# A helical minibinder on choline binding protein J

## The starting interface

The starting design was a 94-residue helical minibinder that lay with its second helix along choline binding protein J from Streptococcus, supported by its first helix. The structures and binding outcomes described here all came from computation, with no experiment behind them.

Target sequence: MQTGWKQIGNKWYYLRSSGAMATGWYQEGTTWYYLDQPNGDMKTGWQYLGNKWYYLRSSGAMVTGWYQDGLTWYYLNAGNGDMKTGWFQVNGKWYYAYSSGALAVNTTVDGYYVNYNGEWVR

Starting binder sequence: SSEERRRQLEAIIEAMQRARAILTREEKRLDDLMQRFGGSNDEATRLRDQLKQVDARLDDADENLRGLNSALSSGDYSDEAIREFRERLDSLMQ

The two are predicted to dock like this:
């Protein structure tokens, strides 16, 4: 019985040691993956799961922290990886993300100016 | 001098952006190659391992760019900080 990561066609699956196909969230080491429910294929890209957005790189690895998509920055929560919206703090600095997750830069939000890196400047 | 440190920081930012672009192209190349392989084989597994490494480097590049841009906008950086960013750039490209 084959176990571990397996490519079938152009999709990836994870087979547990029992032989059962994993579905849903799966953690390997410190890295999270999402396998489709119920089909088991590994998901990549932006995924809306449980009323929250996540970003999975092409390897399937869930991003935590900062992510740049084109010219737009996003922040995925360090713990759970869910996309931040609204005001949030990273390393003592305040940022604002629109409801889309896009980081506000060089603009005023609620009377507070955020610079070109999105940092609130007092 | 403060002006020289600023110029050095800007050069590191530009190089880091180029490194990120290279990694992004490599990510796409590996992903395209993996999608052409069907079933389990040693090549598909090797490509997946390489893709995971590239994705980890992209994560590092994004975090480093945040730090570099923050340092540039604040104007609060030292010769030691510039050396550390350069080392991170070198590590990213190996």
């Amino acid at each position: 019985m084959q176990t571990g990561w397996k490519q079938i066609g152009n999709k990836w699956y994870y087979l547990r040691s029992s032989g059962a196909m994993a579905t849903g969230w799966y953690q390997e080491g410190t890295t999270w993956y999402y396998l489709d429910q119920p089909n088991g294929d590994m998901k990549t890209g932006w995924q809306y799961l449980g009323n929250k957005w996540y970003y999975l790189r092409s390897s399937g690895a869930m991003v935590t922290g900062w992510y740049q998509d084109g010219l737009t920055w996003y922040y995925l929560n360090a713990g759970n990886g869910d996309m931040k919206t609204g005001w949030f703090q990273v390393n003592g600095k305040w940022y604002y993300a629109y409801s889309s997750g896009a980081l506000a830069v060089n603009t005023t939000v609620d009377g507070y100016y955020v610079n070109y890196n999105g940092e609130w400047v007092r | 001098s403060s002006e020289e440190r600023r110029r050095q920081l800007e050069a590191i930012i530009e190089a880091m952006q180029r490194a990120r672009a290279i990694l992004t192209r490599e990510e796409k190349r590996l992903d395209d190659l993996m999608q052409r392989f069907g079933g389990s084989n040693d090549e598909a597994t090797r490509l997946r391992d390489q893709l995971k490494q590239v994705d980890a480097r992209l994560d590092d590049a994004d975090e480093n760019l945040r730090g570099l841009n923050s340092a540039l906008s604040s104007g609060d950086y030292s010769d030691e900080a510039i050396r550390e960013f350069r080392e991170r750039l070198d590590s990213l490209m190996q």

At one end, binder M34, A44 and R48 packed on target W12, with R48 also reaching W5. In the middle, binder E27, D31, L51 and D55 surrounded a target loop containing S58 and S59, while binder D59 and D62 formed salt bridges with target R57. Farther along, binder E63, L65 and R66 covered target W66 and W73, and binder S70 hydrogen-bonded to target K93 and E119.

Each trial made substitutions in the best binder so far, called the parent, and was compared with it.

## The binder's loop and second helix

Trial 1 introduced G38N, G39M and D59Y, and predicted binding was weaker. The variant could not be placed confidently on the target, so only the old contacts offered clues. Tyrosine could not reproduce the salt bridge from binder D59 to target R57. The glycines made little or no contact, but glycine permits backbone angles that other residues resist, so replacing them may have strained the binder's loop.

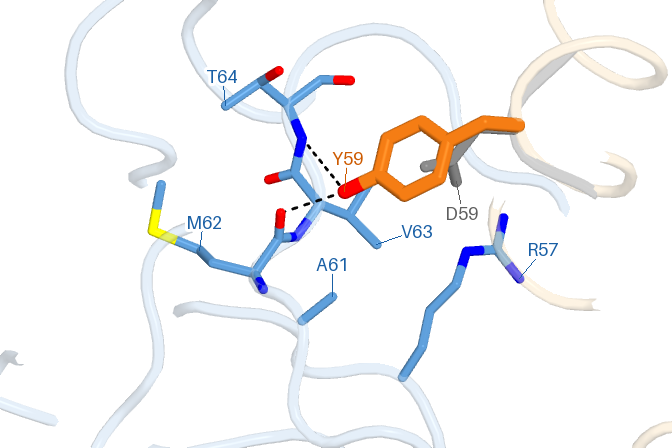
Binder substitution D59Y near target R57 and T64, with the old side chain in gray, the new one in orange and target residues in blue. Only one of the repeated predictions is pictured each time, with dashes for its possible hydrogen bonds; the discussion ignores those that don't recur across predictions.

With F37L, K52E and D62F in trial 2, predicted binding became much weaker, and no reliable pose emerged. Binder F37 had only grazed the target, whereas K52 had paired with target E28, which a glutamate would tend to repel. Binder D62 had bridged to target R57, hydrogen-bonded to the Q68 backbone and packed on W73. Phenylalanine could make neither polar interaction, a plausible though unisolated cause.

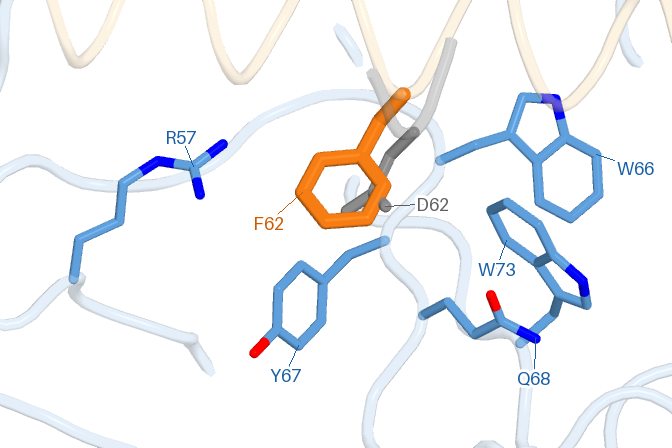
Binder substitution D62F among target R57, Y67, Q68 and W73.

Trial 3 combined S40D, L51S and R66Y and gave far weaker predicted binding, again without a dependable pose. Binder S40 had no consistent contact, but L51 had packed against target S58 and S59, a surface that serine would cover less fully. Binder R66 had lain across target W66 and W73 and hydrogen-bonded to N117, and a rigid tyrosine ring may have fitted there poorly. The starting design remained the parent.

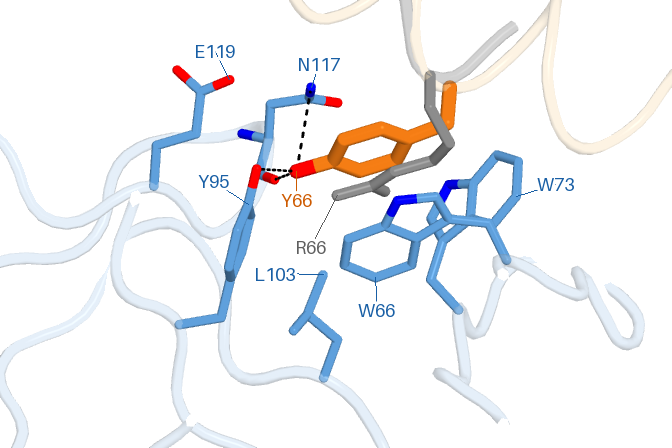
Binder substitution R66Y beside target W66, W73 and N117.

## Along the target's serine loop and tryptophans

In trial 4, K52V and E63Q made predicted binding stronger, and the variant became the parent. Binder Q63 preserved the glutamate's packing on target W66 and its hydrogen bond to that residue's backbone. Binder V52 gave up the salt bridge to target E28 and only brushed S59, while binder R48 lost a hydrogen bond to the target S59 backbone. These contacts did not explain the gain, although they showed that the E28 bridge was dispensable in this combination.

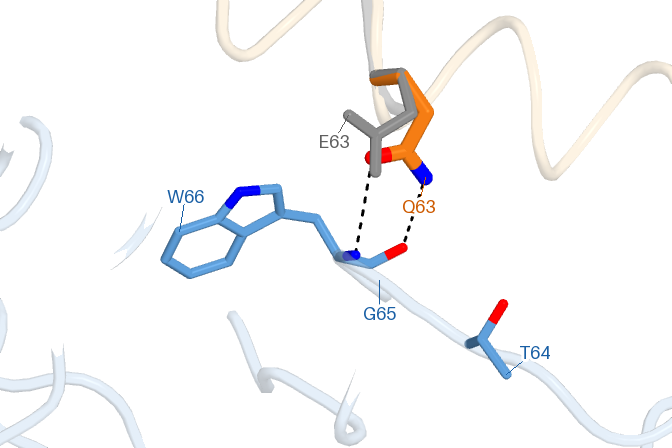
Binder substitution E63Q next to target T64, G65 and W66.

Trial 5 tested E27L, G38E and S40R, which left predicted binding much weaker and the pose uncertain. Binder E27 had hydrogen-bonded to both the side chain and backbone of target S58, which a leucine side chain cannot do. The changes in the binder's loop may also have contributed, since G38 lay close to target G9 and S40 now shared a backbone hydrogen bond with target Q7.

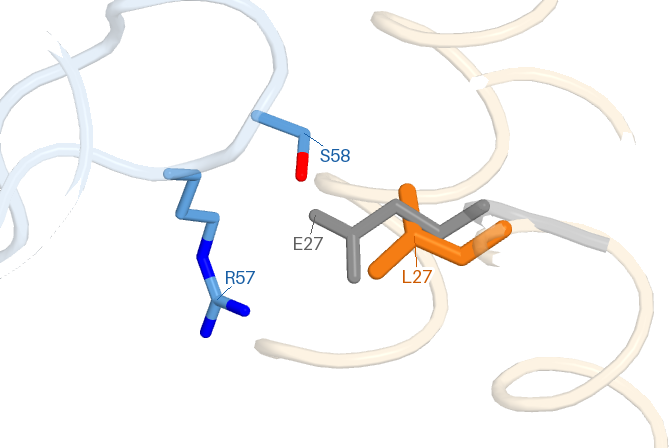
Binder substitution E27L beside target R57 and S58.

The substitutions in trial 6 were L58M and R66D; predicted binding was far weaker, with no trustworthy placement. Binder L58 had scarcely reached target R57, so R66D seemed the likelier cause. Arginine had offered a long, partly nonpolar side chain to target W66 and W73, whereas aspartate would hold a strongly hydrated negative charge against their rings.

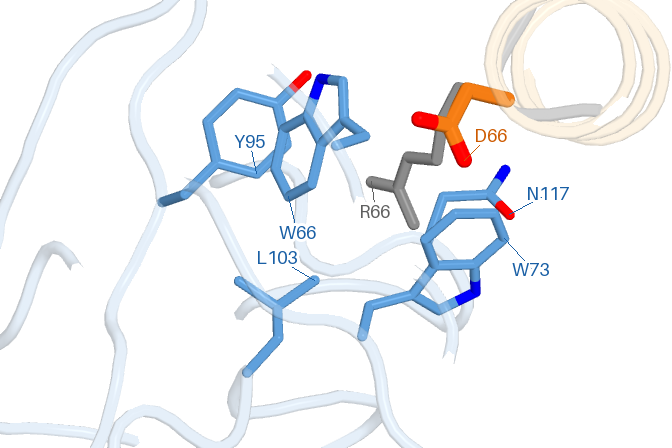
Binder substitution R66D near target W66, W73 and N117, with the variant laid onto the parent's pose.

Trial 7 brought together R20Y, R48V and D55Y, and much weaker predicted binding followed, without a confident complex. Binder R20 had hydrogen-bonded to the target Q68 backbone, and R48 had stretched over target W5 and W12, probably beyond a valine's reach. Binder D55 had hydrogen-bonded to the backbone of target S58 and S59 and to the S59 hydroxyl. A small carboxylate suits such closely spaced donors better than a bulky ring, but any of the three changes could have been responsible.

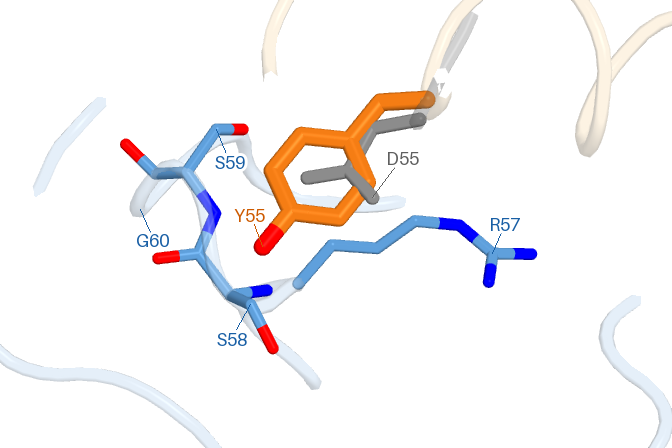
Binder substitution D55Y at target R57, S58, S59 and G60, with the variant superimposed on the parent's pose.

Trial 8 paired D59S with R66V. Predicted binding was stronger, and both were carried forward. Binder S59 replaced the salt bridge to target R57 with a hydrogen bond, while binder D62 kept its own bridge and gained packing on target Y67. Binder V66 still packed on target W66 and W73, despite losing the hydrogen bond to N117. Compact nonpolar packing may suit this site better than the tyrosine or aspartate tried earlier, although the effect of valine was not isolated.

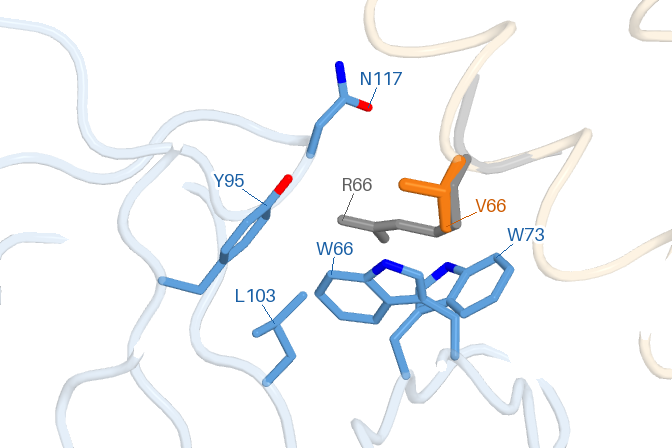
Binder substitution R66V against target W66 and W73, near N117.

## The flanks and center of the second helix

For trial 9, A44S, L68A and S74D together produced stronger predicted binding and defined the new parent. Binder position 44 exchanged packing on target W12 for a hydrogen bond to Q7. Binder D74 formed a salt bridge with target K93 where serine had made no steady contact, though it also approached the like charge of target E119. Binder position 68 stayed off the interface, and binder S73 lost a hydrogen bond to target N117. The new polar contacts at opposite ends of the helix plausibly outweighed the costs.

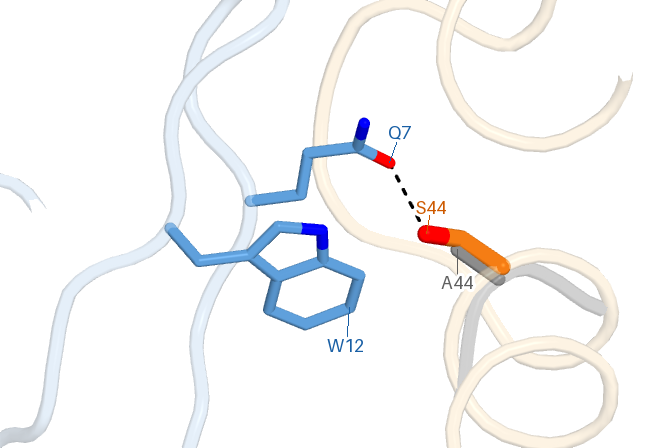
Binder substitution A44S beside target Q7 and W12.

Trial 10 introduced L51F and V66I, and predicted binding was far weaker. Both larger side chains kept their partners: target S58 and S59 for F51, and target W66 and W73 for I66. Elsewhere, binder M34 gained packing on target W12, but binder E27 lost its hydrogen bonds to target S58 and binder R20 its packing on target Q68. The added bulk may have shifted the first helix away from these partners.

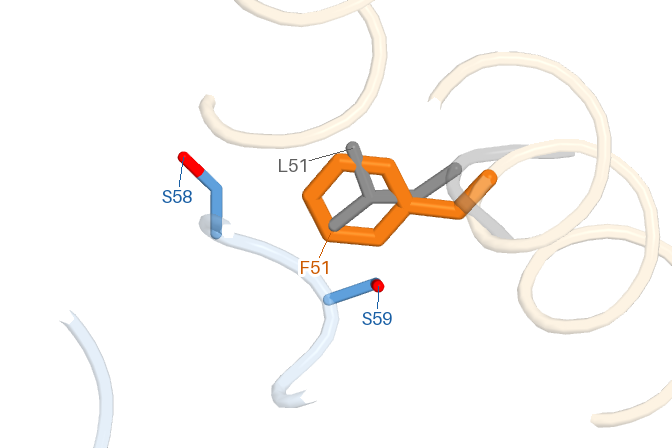
Binder substitution L51F against target S58 and S59.

D42S and N69R, in trial 11, left predicted binding essentially unchanged and were not kept. Binder position 42 had no steady contact with either side chain. Position 69 hydrogen-bonded to target N117 through its own backbone, an interaction that arginine retained.

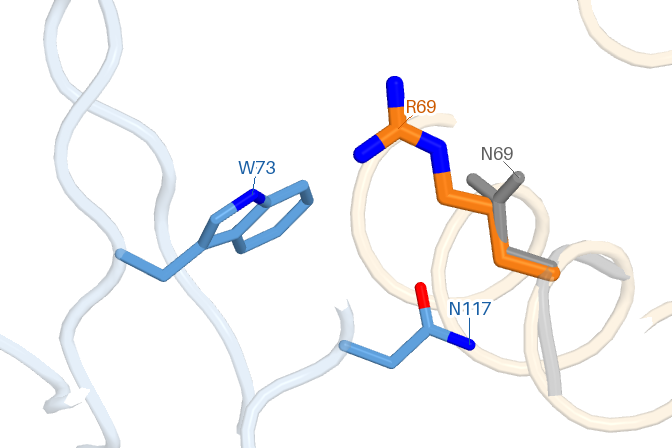
Binder substitution N69R near target W73 and N117.

Trial 12 tried S40M and D74E, with little difference in predicted binding. Binder M40 lost the serine's packing on target K6 and Q7 and its backbone hydrogen bond to Q7. Binder E74 kept the bridge to target K93 and avoided E119, while binder S70 lost its hydrogen bond to K93. These changes may have offset one another or each mattered little, and the parent was retained.

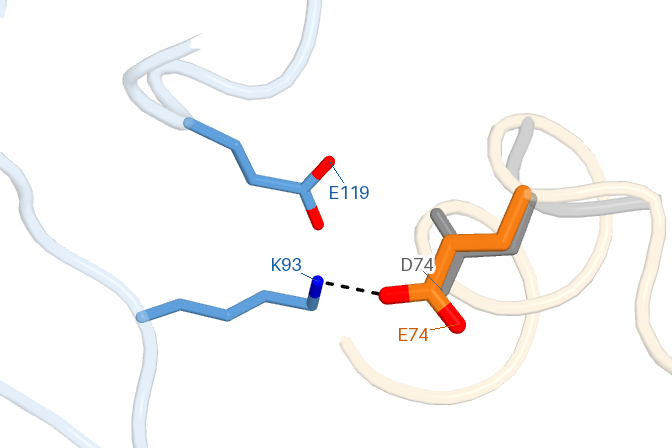
Binder substitution D74E near target K93 and E119.

When trial 13 combined L58Y and L65Q, predicted binding was weaker. Binder Y58 packed on target R57, binder R20 moved away from that like charge, and binder S40 gained a hydrogen bond to the target Q7 backbone. However, binder D62 lost its packing on target Y67. Binder Q65 still lay on target W73, but a polar amide is probably a poorer cover for that ring than leucine.

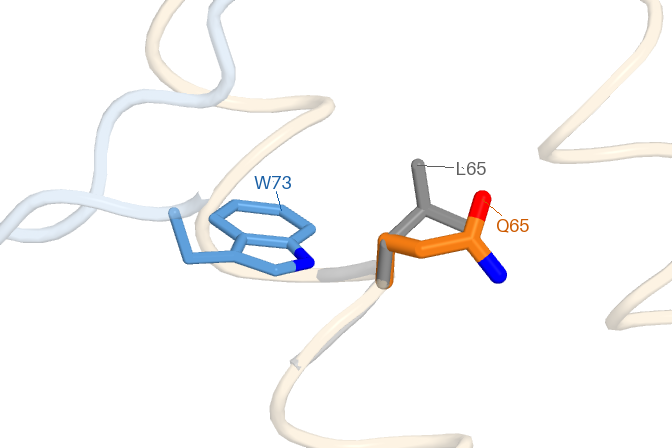
Binder substitution L65Q against target W73.

In trial 14, L51F and D62L gave much weaker predicted binding and no convincing pose. Leucine at binder position 62 removed the carboxylate that had engaged target R57 and the Q68 backbone, as phenylalanine had in trial 2. Yet L51F had also appeared in the much weaker prediction of trial 10, so the loss could not be assigned to D62L alone.

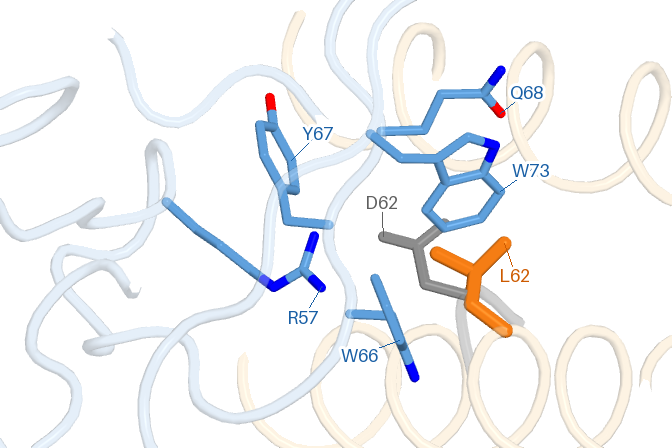
Binder substitution D62L among target R57, Y67, Q68 and W73.

## The edge near target Q7 and W12

Trial 15 comprised M34L, G39L and E80R, and predicted binding stayed about level. Binder L34 retained the backbone hydrogen bond to target Q7, which did not require methionine. Binder L39 only skimmed Q7, and position 80, in the third helix, remained off the interface. Binder S70 again lost its hydrogen bond to target K93 without evident cost.

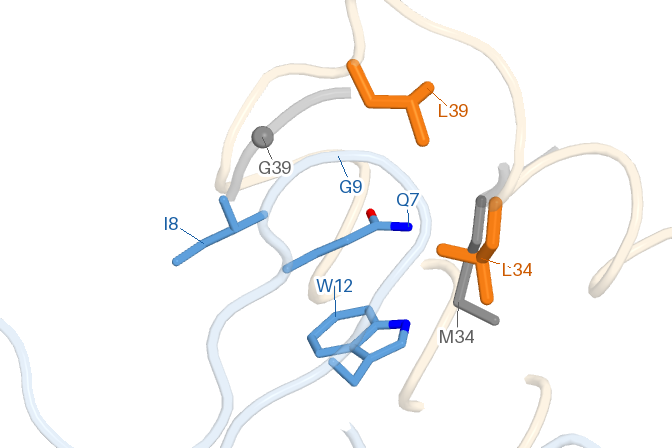
Binder substitutions M34L and G39L near target Q7, I8, G9 and W12.

With M34L, D49R and N69R in trial 16, predicted binding again matched the parent's closely. Binder L34 kept its backbone contact, and R49 found no steady partner. Binder R69 added a side-chain hydrogen bond to target N117, while binder G38 and S40 gained bonds to the backbone of target G9 and Q7, respectively. Binder S44 lost its bond to Q7, suggesting that this edge could trade polar contacts with little consequence.

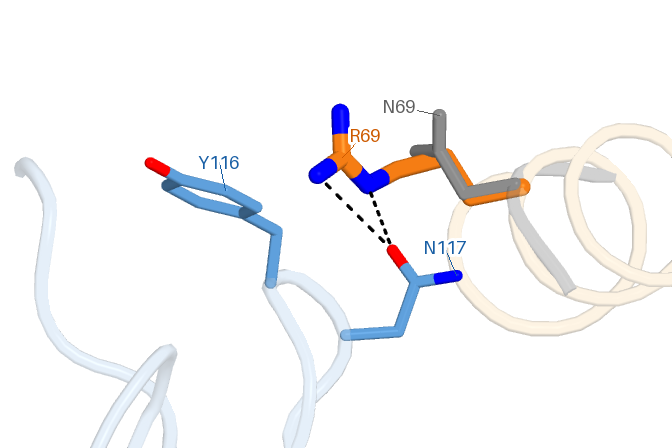
Binder substitution N69R beside target Y116 and N117.

Trial 17 joined M34L with T45L and Q53A, and predicted binding showed no appreciable change. Binder L34 behaved as before, and position 53 made no consistent contact. Binder L45 packed on target W5 and W12, where threonine had merely grazed W12, but the extra coverage brought no evident benefit. None of the substitutions from trials 15 to 17 was retained.

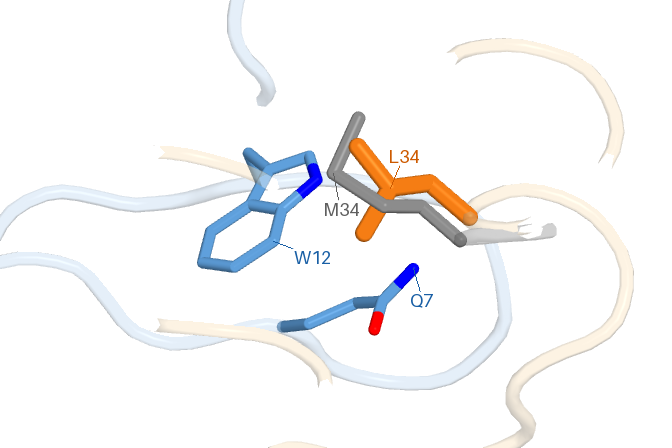
Binder substitution M34L near target Q7 and W12.

## The interface as a whole

The best design was the variant from trial 9, carrying A44S, K52V, D59S, E63Q, R66V, L68A and S74D. Its interface was modelled with confidence, and its predicted binding was far stronger than that of the starting design.

Final binder sequence: SSEERRRQLEAIIEAMQRARAILTREEKRLDDLMQRFGGSNDESTRLRDQLVQVDARLSDADQNLVGANSALSDGDYSDEAIREFRERLDSLMQ

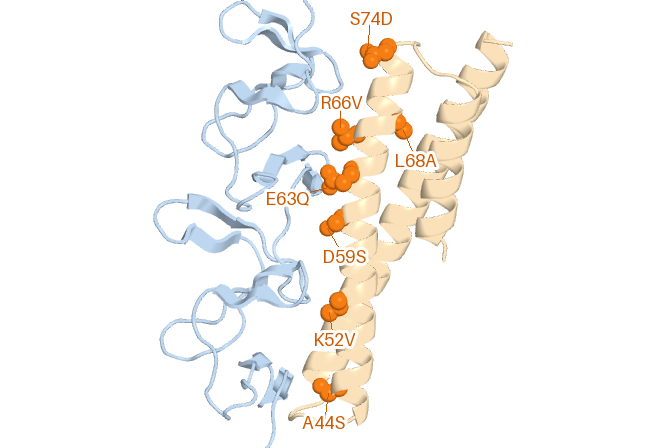
The final complex, with the target in pale blue, the binder in pale orange and side chains that differ from the start as orange spheres.

Because substitutions were always made in groups, preferences at single positions remained inferences. At the center, the predictions favored carboxylates at binder positions 27, 55 and 62, facing the target's R57–S59 loop and Q68 backbone, with leucine at 51 and a small hydrogen-bonding serine at 59. Over target W66 and W73 they favored leucine at binder position 65 and valine at 66, beside a neutral glutamine at 63. At the ends, they favored retaining binder R48 across target W5 and W12 and placing an acid at 74 near target K93, while the binder side chains at 34 and 69 appeared adaptable.

The predictions disfavored combinations that replaced the central carboxylates with nonpolar or aromatic groups, enlarged binder positions 51 and 66, replaced G38, or put aspartate or glutamine at 66 or 65, respectively. Overall, they favored closely fitting side chains on the target's tryptophans, with polar partners preserved around its arginine and serine loop.